# Reading a minibinder interface on a DUF2399 protein

The target was a DUF2399 domain-containing protein from Bacillaceae, and the sequence used may represent just one domain. Its site combined β-strands, neighbouring helices and loops.

Target sequence: MDMLVKEGCTLYYSGDLDPEGISMAERLLHRYPGQAKLWKMDIESYYKSISDVELTDERLSKLESITTPELQPVVEEMKKKKRAGYQEALV

Starting minibinder, 88 residues: HNFFFLFARFRRKSGKIGYVRATFDSEAELGPNYLLLEGEDEKNRSISREFDLDRDREKILAFLSELFPSPAFARKYFNLLKDRRDNQ

A model of the two together, with the target as the first chain:
């Protein structure tokens, strides 16, 4: 059993809101079901953190493999806006 | 640019809430593998320290072991930091 789960530890992940950060968030949720949570990676946080950094079509294509329901609102809006959000903006 | 936070919150056997906060920044002045670790030990002493995620493996694990309830937690947390950095 994962020691983090067994000891009642809760992990909160917050990373840049770009295709790579979203992919990592999904991997964390799948690796630690019920014990990992996302923090500041919801659609409201995306709107607050959005930047002028444009995402290439190659980077956007990574979003097609994301299936986690919690992440879908950000994934869909990111496909429309084609912009990254940066966690530094949410401080 | 690769920038992220990883927080862990947990209840210690003493009843106190422990935490560890990591900040990674690939564009920091100190280098592309900059890692800041922060938390409180079991005696409520706030401790923080800057590291290089690649060069300082043993020092990072020792520091995390002072914050987490077990070395196994420290290793799991460290592996998550490495995994997040390596998958970007």
């Amino acid at each position: 059993m994962d020691m983090l789960v067994k000891e009642g530890c809760t992990l909160y992940y917050s990373g840049d809101l770009d295709p790579e950060g979203i992919s990592m968030a999904e991997r964390l949720l799948h690796r630690y079901p019920g014990q990992a949570k996302l923090w500041k990676m919801d659609i409201e946080s995306y709107y607050k953190s959005i930047s002028d950094v444009e995402l290439t079509d190659e980077r956007l294509s990574k979003l097609e493999s994301i299936t986690t329901p919690e992440l879908q609102p950000v994934v869909e809006e990111m496909k429309k806006k084609k912009r990254a959000g940066y966690q530094e903006a949410l401080v | 640019h690769n920038f992220f936070f990883l927080f862990a919150r947990f209840r210690r056997k003493s009843g106190k809430i422990g935490y560890v906060r990591a900040t990674f920044d690939s564009e920091a002045e100190l280098g592309p593998n900059y890692l800041l670790l922060e938390g409180e030990d079991e005696k409520n002493r706030s401790i923080s320290r800057e590291f290089d995620l690649d060069r300082d493996r043993e020092k990072i694990l020792a520091f995390l072991s002072e914050l987490f309830p077990s070395p196994a937690f420290a290793r799991k947390y460290f592996n998550l930091l490495k995994d997040r950095r390596d998958n970007q």

All structures and binding outcomes came from computed models of the complex, not from measurements. Each variant altered the binder and was compared with the baseline, the best design up to that point. The starting design had no reliably predicted position on the target.

## 1. Phe10→Ala and Gln88→Thr

Put simply, Phe10→Ala in the first strand and Gln88→Thr at the C-terminus weakened predicted binding. Neither design could be placed reliably, so contacts offered no explanation. Both changes were dropped.

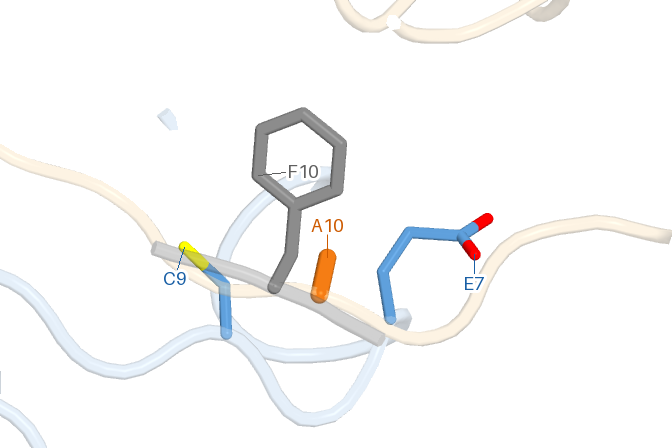
Phe10→Ala near target Glu7 and Cys9, with the old side chain gray, the new one orange and target residues blue. The close-ups each come from a single predicted structure, whose polar contacts are dashed; the text follows the consensus of the predictions, so the two can differ.

## 2. Phe3→Leu and Gln88→Asn

When Phe3→Leu and Gln88→Asn were introduced, the predicted verdict was essentially no change. The first strand kept a hydrophobic side chain and the terminus an amide, but placement remained uncertain. The baseline stood.

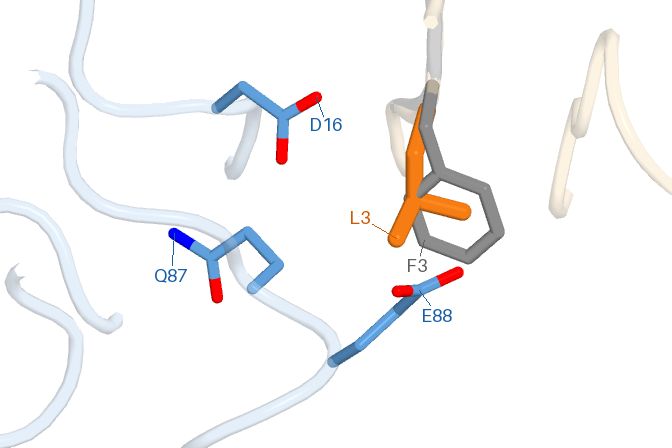
Phe3→Leu with target Asp16, Gln87 and Glu88.

## 3. Phe3→Gln and Leu6→Ser

As I read the prediction, Phe3→Gln with Leu6→Ser was a loss for binding, and neither was kept. Both made the first strand more polar, perhaps removing useful hydrophobic surface, though no dependable complex supported that inference.

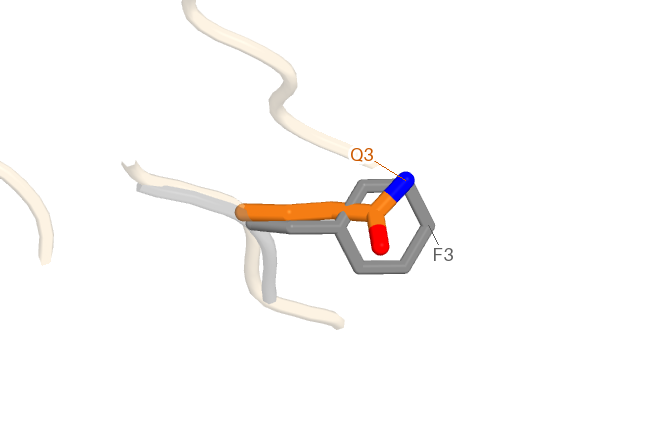
Phe3→Gln, with the old binder laid onto the new pose and no target residue close enough to draw.

## 4. Phe73→Leu

In short, Phe73→Leu left predicted binding about as before. This aromatic-to-aliphatic swap in the second helix did not settle where the binder sat, and the starting design remained the baseline.

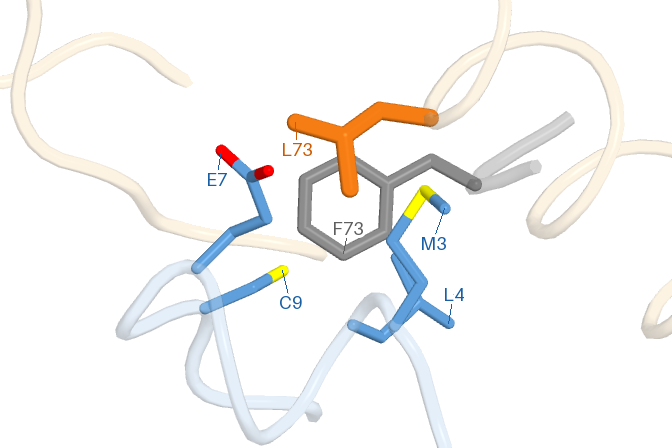
Phe73→Leu with target Met3, Leu4, Glu7 and Cys9.

## 5. His1→Lys and Arg9→Trp

With His1→Lys at the N-terminus and Arg9→Trp in the first strand, the computed verdict was impairment. The complex was still too uncertain to explain why, and the pair was discarded.

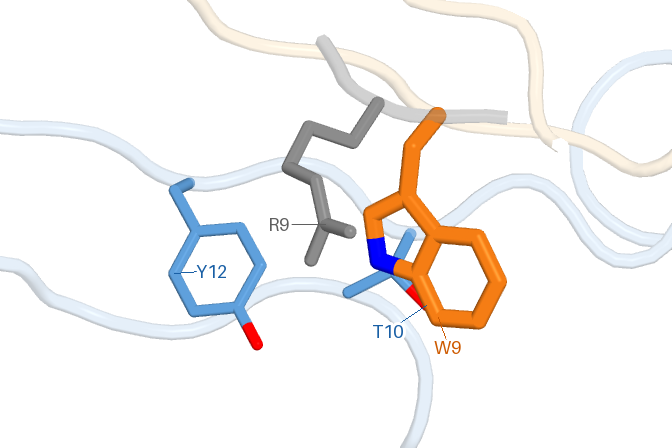
Arg9→Trp with target Thr10 and Tyr12.

## 6. Phe7→Ile and Arg9→Glu

To my eye, Phe7→Ile with Arg9→Glu was a gain for predicted binding. A credible complex emerged, with the binder's first strand paired against a target strand. Binder Ile7 hydrogen-bonded backbone to backbone with target Tyr12 and rested against Tyr12 and Trp39. Binder Glu9 paired likewise with target Thr10 and also touched Tyr12.

Isoleucine is β-branched and suits strands, which may have helped, but neither change was tested alone. Both entered the baseline.

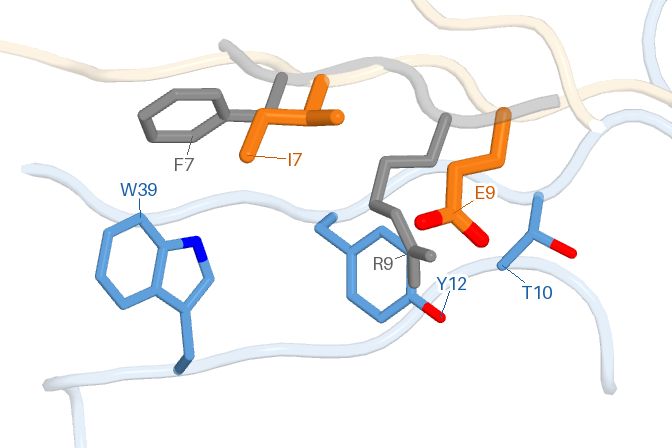
Phe7→Ile and Arg9→Glu with target Thr10, Tyr12 and Trp39.

## 7. Phe73→Tyr and Tyr77→Ala

Put simply, Phe73→Tyr and Tyr77→Ala made modelled binding far weaker. In the baseline's second helix, Phe73 lay against target Met3, Leu4 and Glu7, while binder Tyr77 grazed target Met1 and Leu4. The variant lost any reliable placement and was rejected. A hydroxyl may have been costly to bury, or alanine may have left the helix poorly supported.

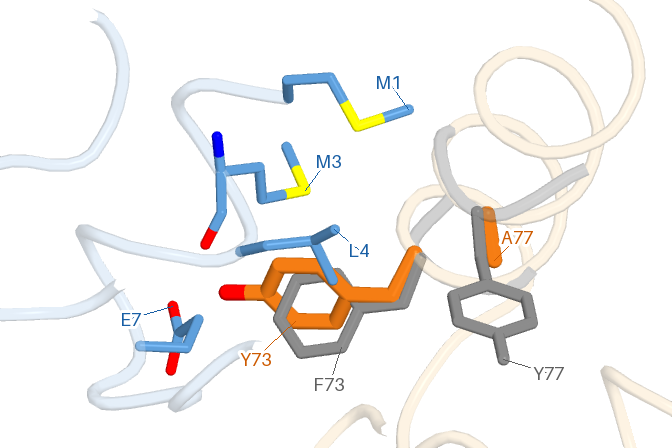
Phe73→Tyr and Tyr77→Ala laid onto the earlier design's pose, with target Met1, Met3, Leu4 and Glu7.

## 8. Phe73→Leu and Lys76→Ser

When Phe73→Leu and Lys76→Ser were introduced, the predicted verdict was a large improvement. Binder Leu73 retained contact with target Met3, Leu4 and Glu7 and added Cys9. Binder Ser76, like the lysine, touched target Met3 and Leu4, but also hydrogen-bonded to the Met3 backbone. Further along the helix, binder Leu80 traded target Met1 for Leu4 and Tyr32.

Smaller side chains plausibly let the helix seat more snugly. Phe73→Leu had been neutral in variant 4, but on a different baseline, so serine could not take sole credit. Both were carried forward.

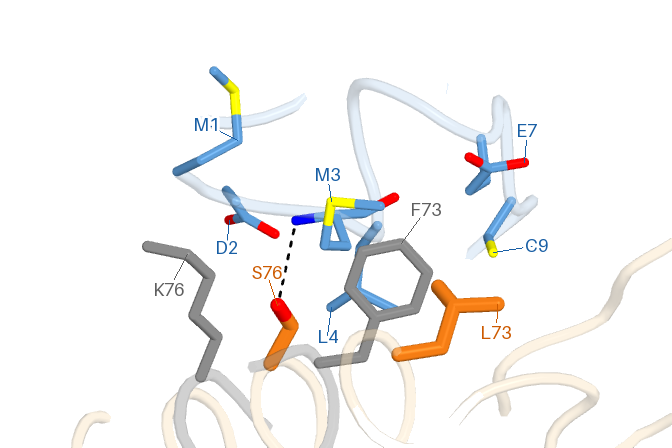
Phe73→Leu and Lys76→Ser with target Met1, Asp2, Met3, Leu4, Glu7 and Cys9.

## 9. Leu6→Phe and Leu73→Ser

I read Leu6→Phe with Leu73→Ser as a loss for predicted binding. Binder Leu6 had only brushed target Tyr12 and Tyr13, whereas phenylalanine pressed against Tyr13 and Leu28. Binder Ser73 hydrogen-bonded to target Glu7 but gave up leucine's packing around Met3, Leu4 and Cys9. That lost hydrophobic cover may have outweighed the additions. Neither change was kept.

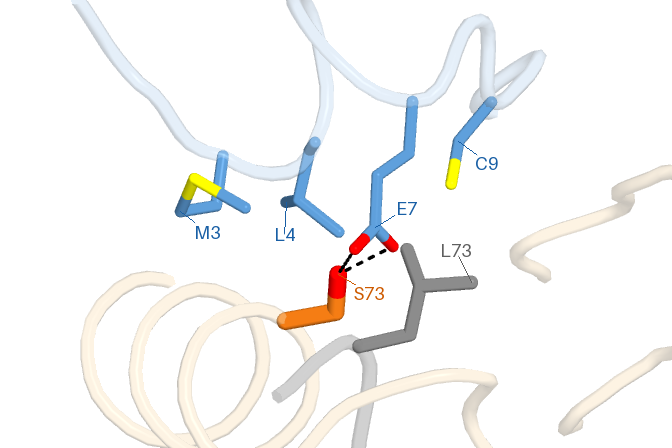
Leu73→Ser with target Met3, Leu4, Glu7 and Cys9.

## 10. Glu9→His

In plain terms, Glu9→His left the binder predicted to stick about as tightly as before. Histidine preserved the backbone pairing with target Thr10 and the contact with Tyr12, suggesting that negative charge was unnecessary here. The baseline retained glutamate.

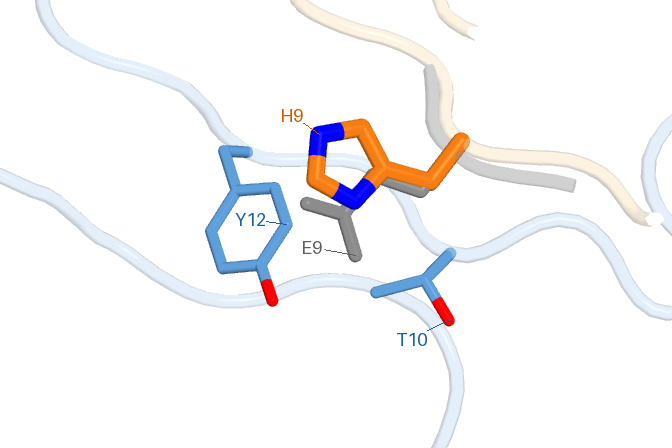
Glu9→His with target Thr10 and Tyr12.

## 11. Glu58→Lys

With Glu58→Lys, the computed verdict was no appreciable change. Neither side chain at this first-helix position made lasting contact with the target, which probably explained why reversing the charge mattered so little. The baseline stood.

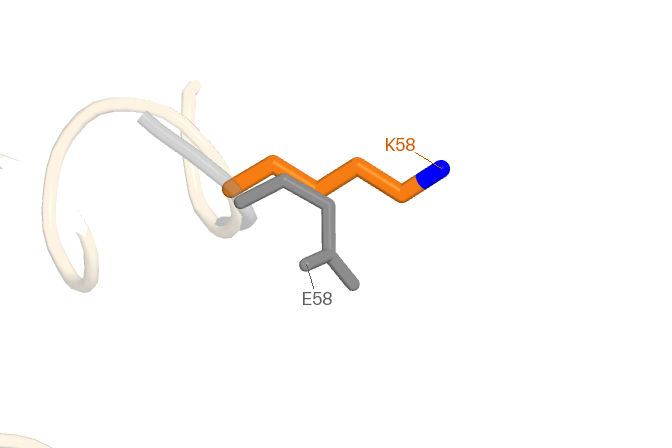
Glu58→Lys, with no target residue close enough to draw.

## 12. Leu80→Lys

As I saw it, Leu80→Lys was a large loss for predicted binding. Leucine had nestled among target Leu4, Leu28 and Tyr32. Lysine kept only Tyr32, adding a hydrogen bond to it, and brought positive charge near target Arg31. Binder Ser76 also lost its hold on target Met3 and Leu4. Repulsion and reduced hydrophobic packing probably cost more than the new bond supplied, and leucine stayed.

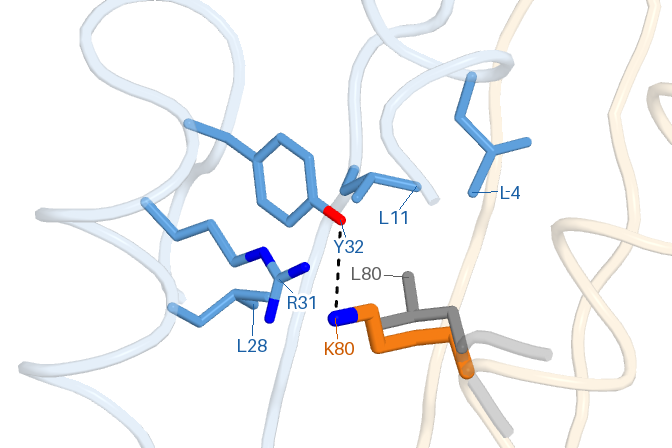
Leu80→Lys with target Leu4, Leu11, Leu28, Arg31 and Tyr32.

## 13. Ala8→Val and Leu73→Met

Put simply, Ala8→Val and Leu73→Met left modelled binding about the same. On the binder's first strand, alanine had skimmed target Thr10 and Leu11, while valine fitted against Leu4, Cys9 and Leu11. However, binder Met73 retained only target Glu7, and binder Leu80 lost target Leu4. Gains and losses may have cancelled, and neither change was adopted.

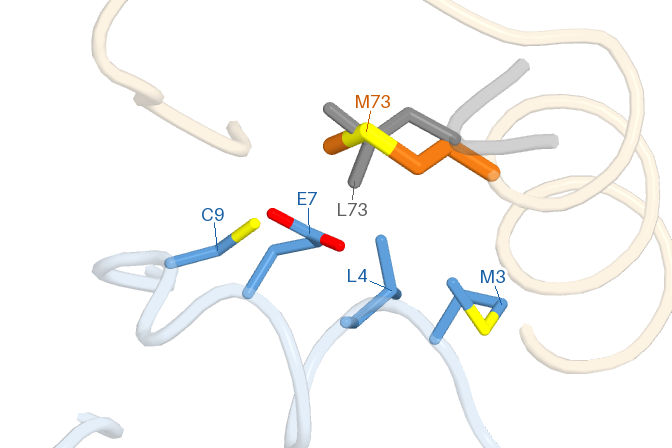
Leu73→Met with target Met3, Leu4, Glu7 and Cys9.

## 14. Arg84→Ile

When Arg84→Ile was introduced, the predicted verdict was a large improvement. Arginine, late in the second helix, had hydrogen-bonded to target Tyr13 and leaned on Tyr13 and Met24. Isoleucine surrendered the bond, kept the packing and reached target Leu28. Binder Gln88 now bonded to target Tyr13 and touched Gly21, although binder Asn87 eased off target Met24.

This largely hydrophobic patch apparently preferred a compact nonpolar side chain to a long charged one. The change joined the baseline.

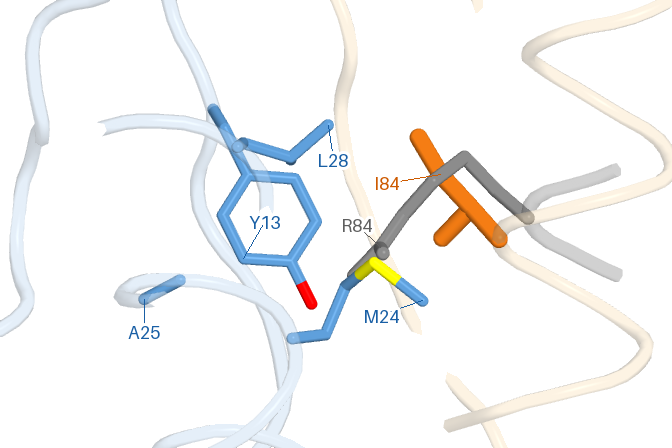
Arg84→Ile with target Tyr13, Met24, Ala25 and Leu28.

## 15. Leu6→Ile and Asn87→Leu

To my eye, Leu6→Ile with Asn87→Leu was a loss for computed binding. Both replaced glancing contacts: binder Ile6 settled against target Tyr13, while binder Leu87 met target Met24 and made a backbone hydrogen bond to Arg27. Yet binder His1 lost its bond to target Glu88, and binder Phe5 lost target Ser14 and Trp39. Local gains seemingly came at the expense of the binder's N-terminal stretch. Both changes were dropped.

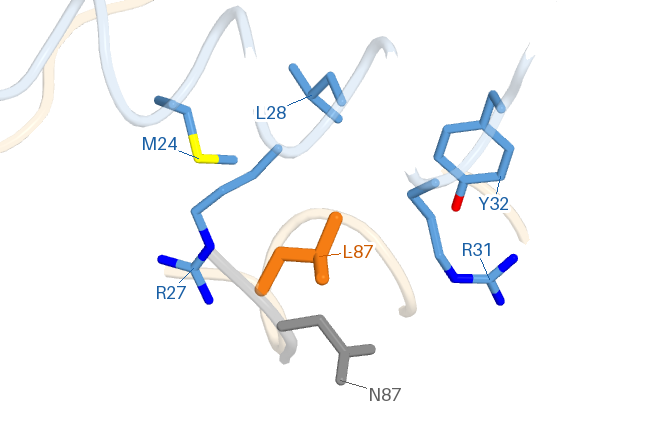
Asn87→Leu, with the old binder laid onto the new pose, near target Met24, Arg27, Leu28, Arg31 and Tyr32.

## 16. Leu80→Gly and Asp83→Ala

In short, Leu80→Gly and Asp83→Ala weakened predicted binding. Glycine abandoned leucine's contacts with target Leu4 and Tyr32 and scarcely reached Met1. Alanine removed a salt bridge to target Arg31 and only grazed Met24. Lost packing, lost charge pairing or glycine's tendency to destabilize helices could each have contributed. The baseline stood.

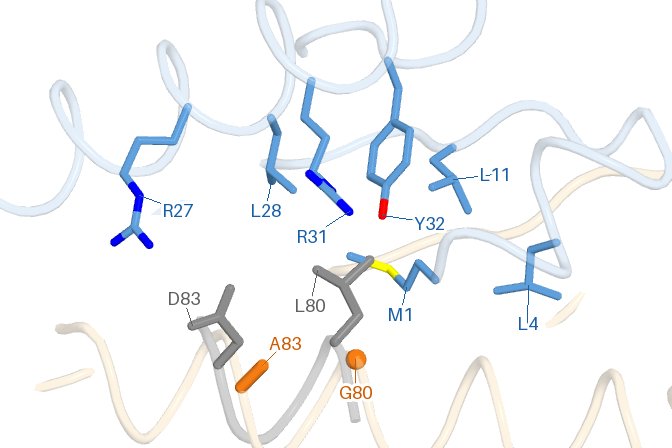
Leu80→Gly and Asp83→Ala with target Met1, Leu4, Leu11, Arg27, Leu28, Arg31 and Tyr32.

## 17. Leu6→Tyr and Glu9→Trp

With Leu6→Tyr and Glu9→Trp, the predicted verdict was severe impairment. Tyrosine replaced leucine's light touch with packing against target Leu11, Tyr13 and Leu28, and tryptophan preserved glutamate's contacts. However, binder His1 lost its hydrogen bonds to target Asp16 and Glu88, and binder Phe3 lost backbone pairing with target Asp16. The added bulk may have pried the strand's end away. Neither change was kept.

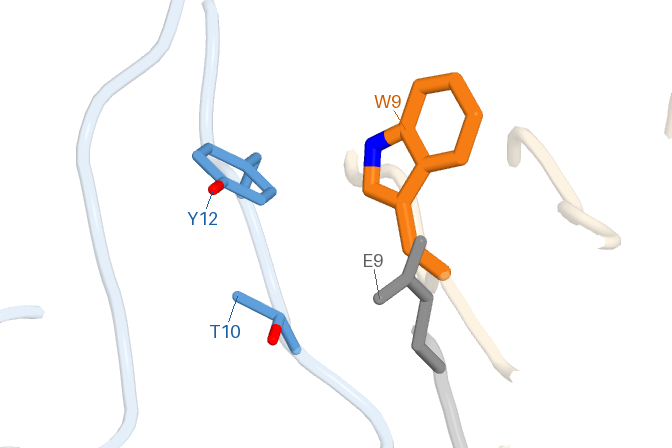
Glu9→Trp with target Thr10 and Tyr12.

## What this target wants from a binder

The best design was variant 14, carrying Phe7→Ile, Arg9→Glu, Phe73→Leu, Lys76→Ser and Arg84→Ile. It had a confidently modelled interface and far better predicted binding than the start.

Final sequence: HNFFFLIAEFRRKSGKIGYVRATFDSEAELGPNYLLLEGEDEKNRSISREFDLDRDREKILAFLSELFPSPALARSYFNLLKDIRDNQ

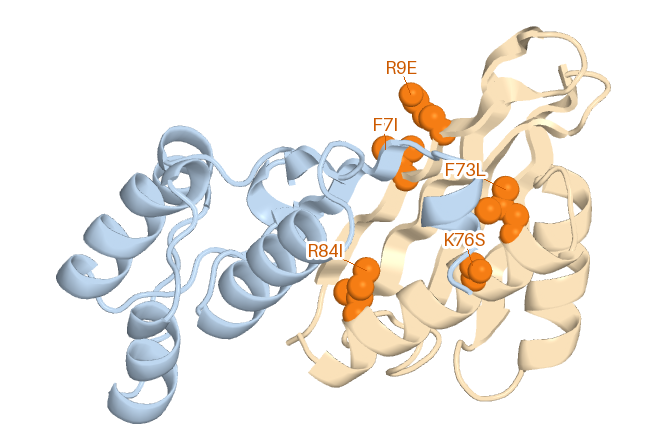
The final complex, with the target pale blue, the binder pale orange and side chains differing from the start as orange spheres.

The predictions favored a binder strand whose Phe3, Phe5, Ile7 and Glu9 paired with the backbone of target Asp16, Ser14, Tyr12 and Thr10, respectively. Hydrophobic side chains at binder positions 5 and 7 covered target Trp39, position 9 accepted glutamate or histidine, and binder His1 hydrogen-bonded to target Asp16 and Glu88.

Along the binder's second helix, they favored aliphatic side chains at 73, 80 and 84 against the target's hydrophobic helical surface, with a small hydrogen-bonding serine at 76. Binder Asp83 complemented target Arg31, and binder Gln88 gave target Tyr13 a polar partner.

The clearest predicted liabilities were lysine at binder position 80 and arginine at 84. Paired changes also cautioned, less conclusively, against replacing binder Leu6 or placing tryptophan at 9, a hydroxyl-bearing residue at 73 or glycine at 80. Overall, the models favored added packing only when both strand and helix kept their hold.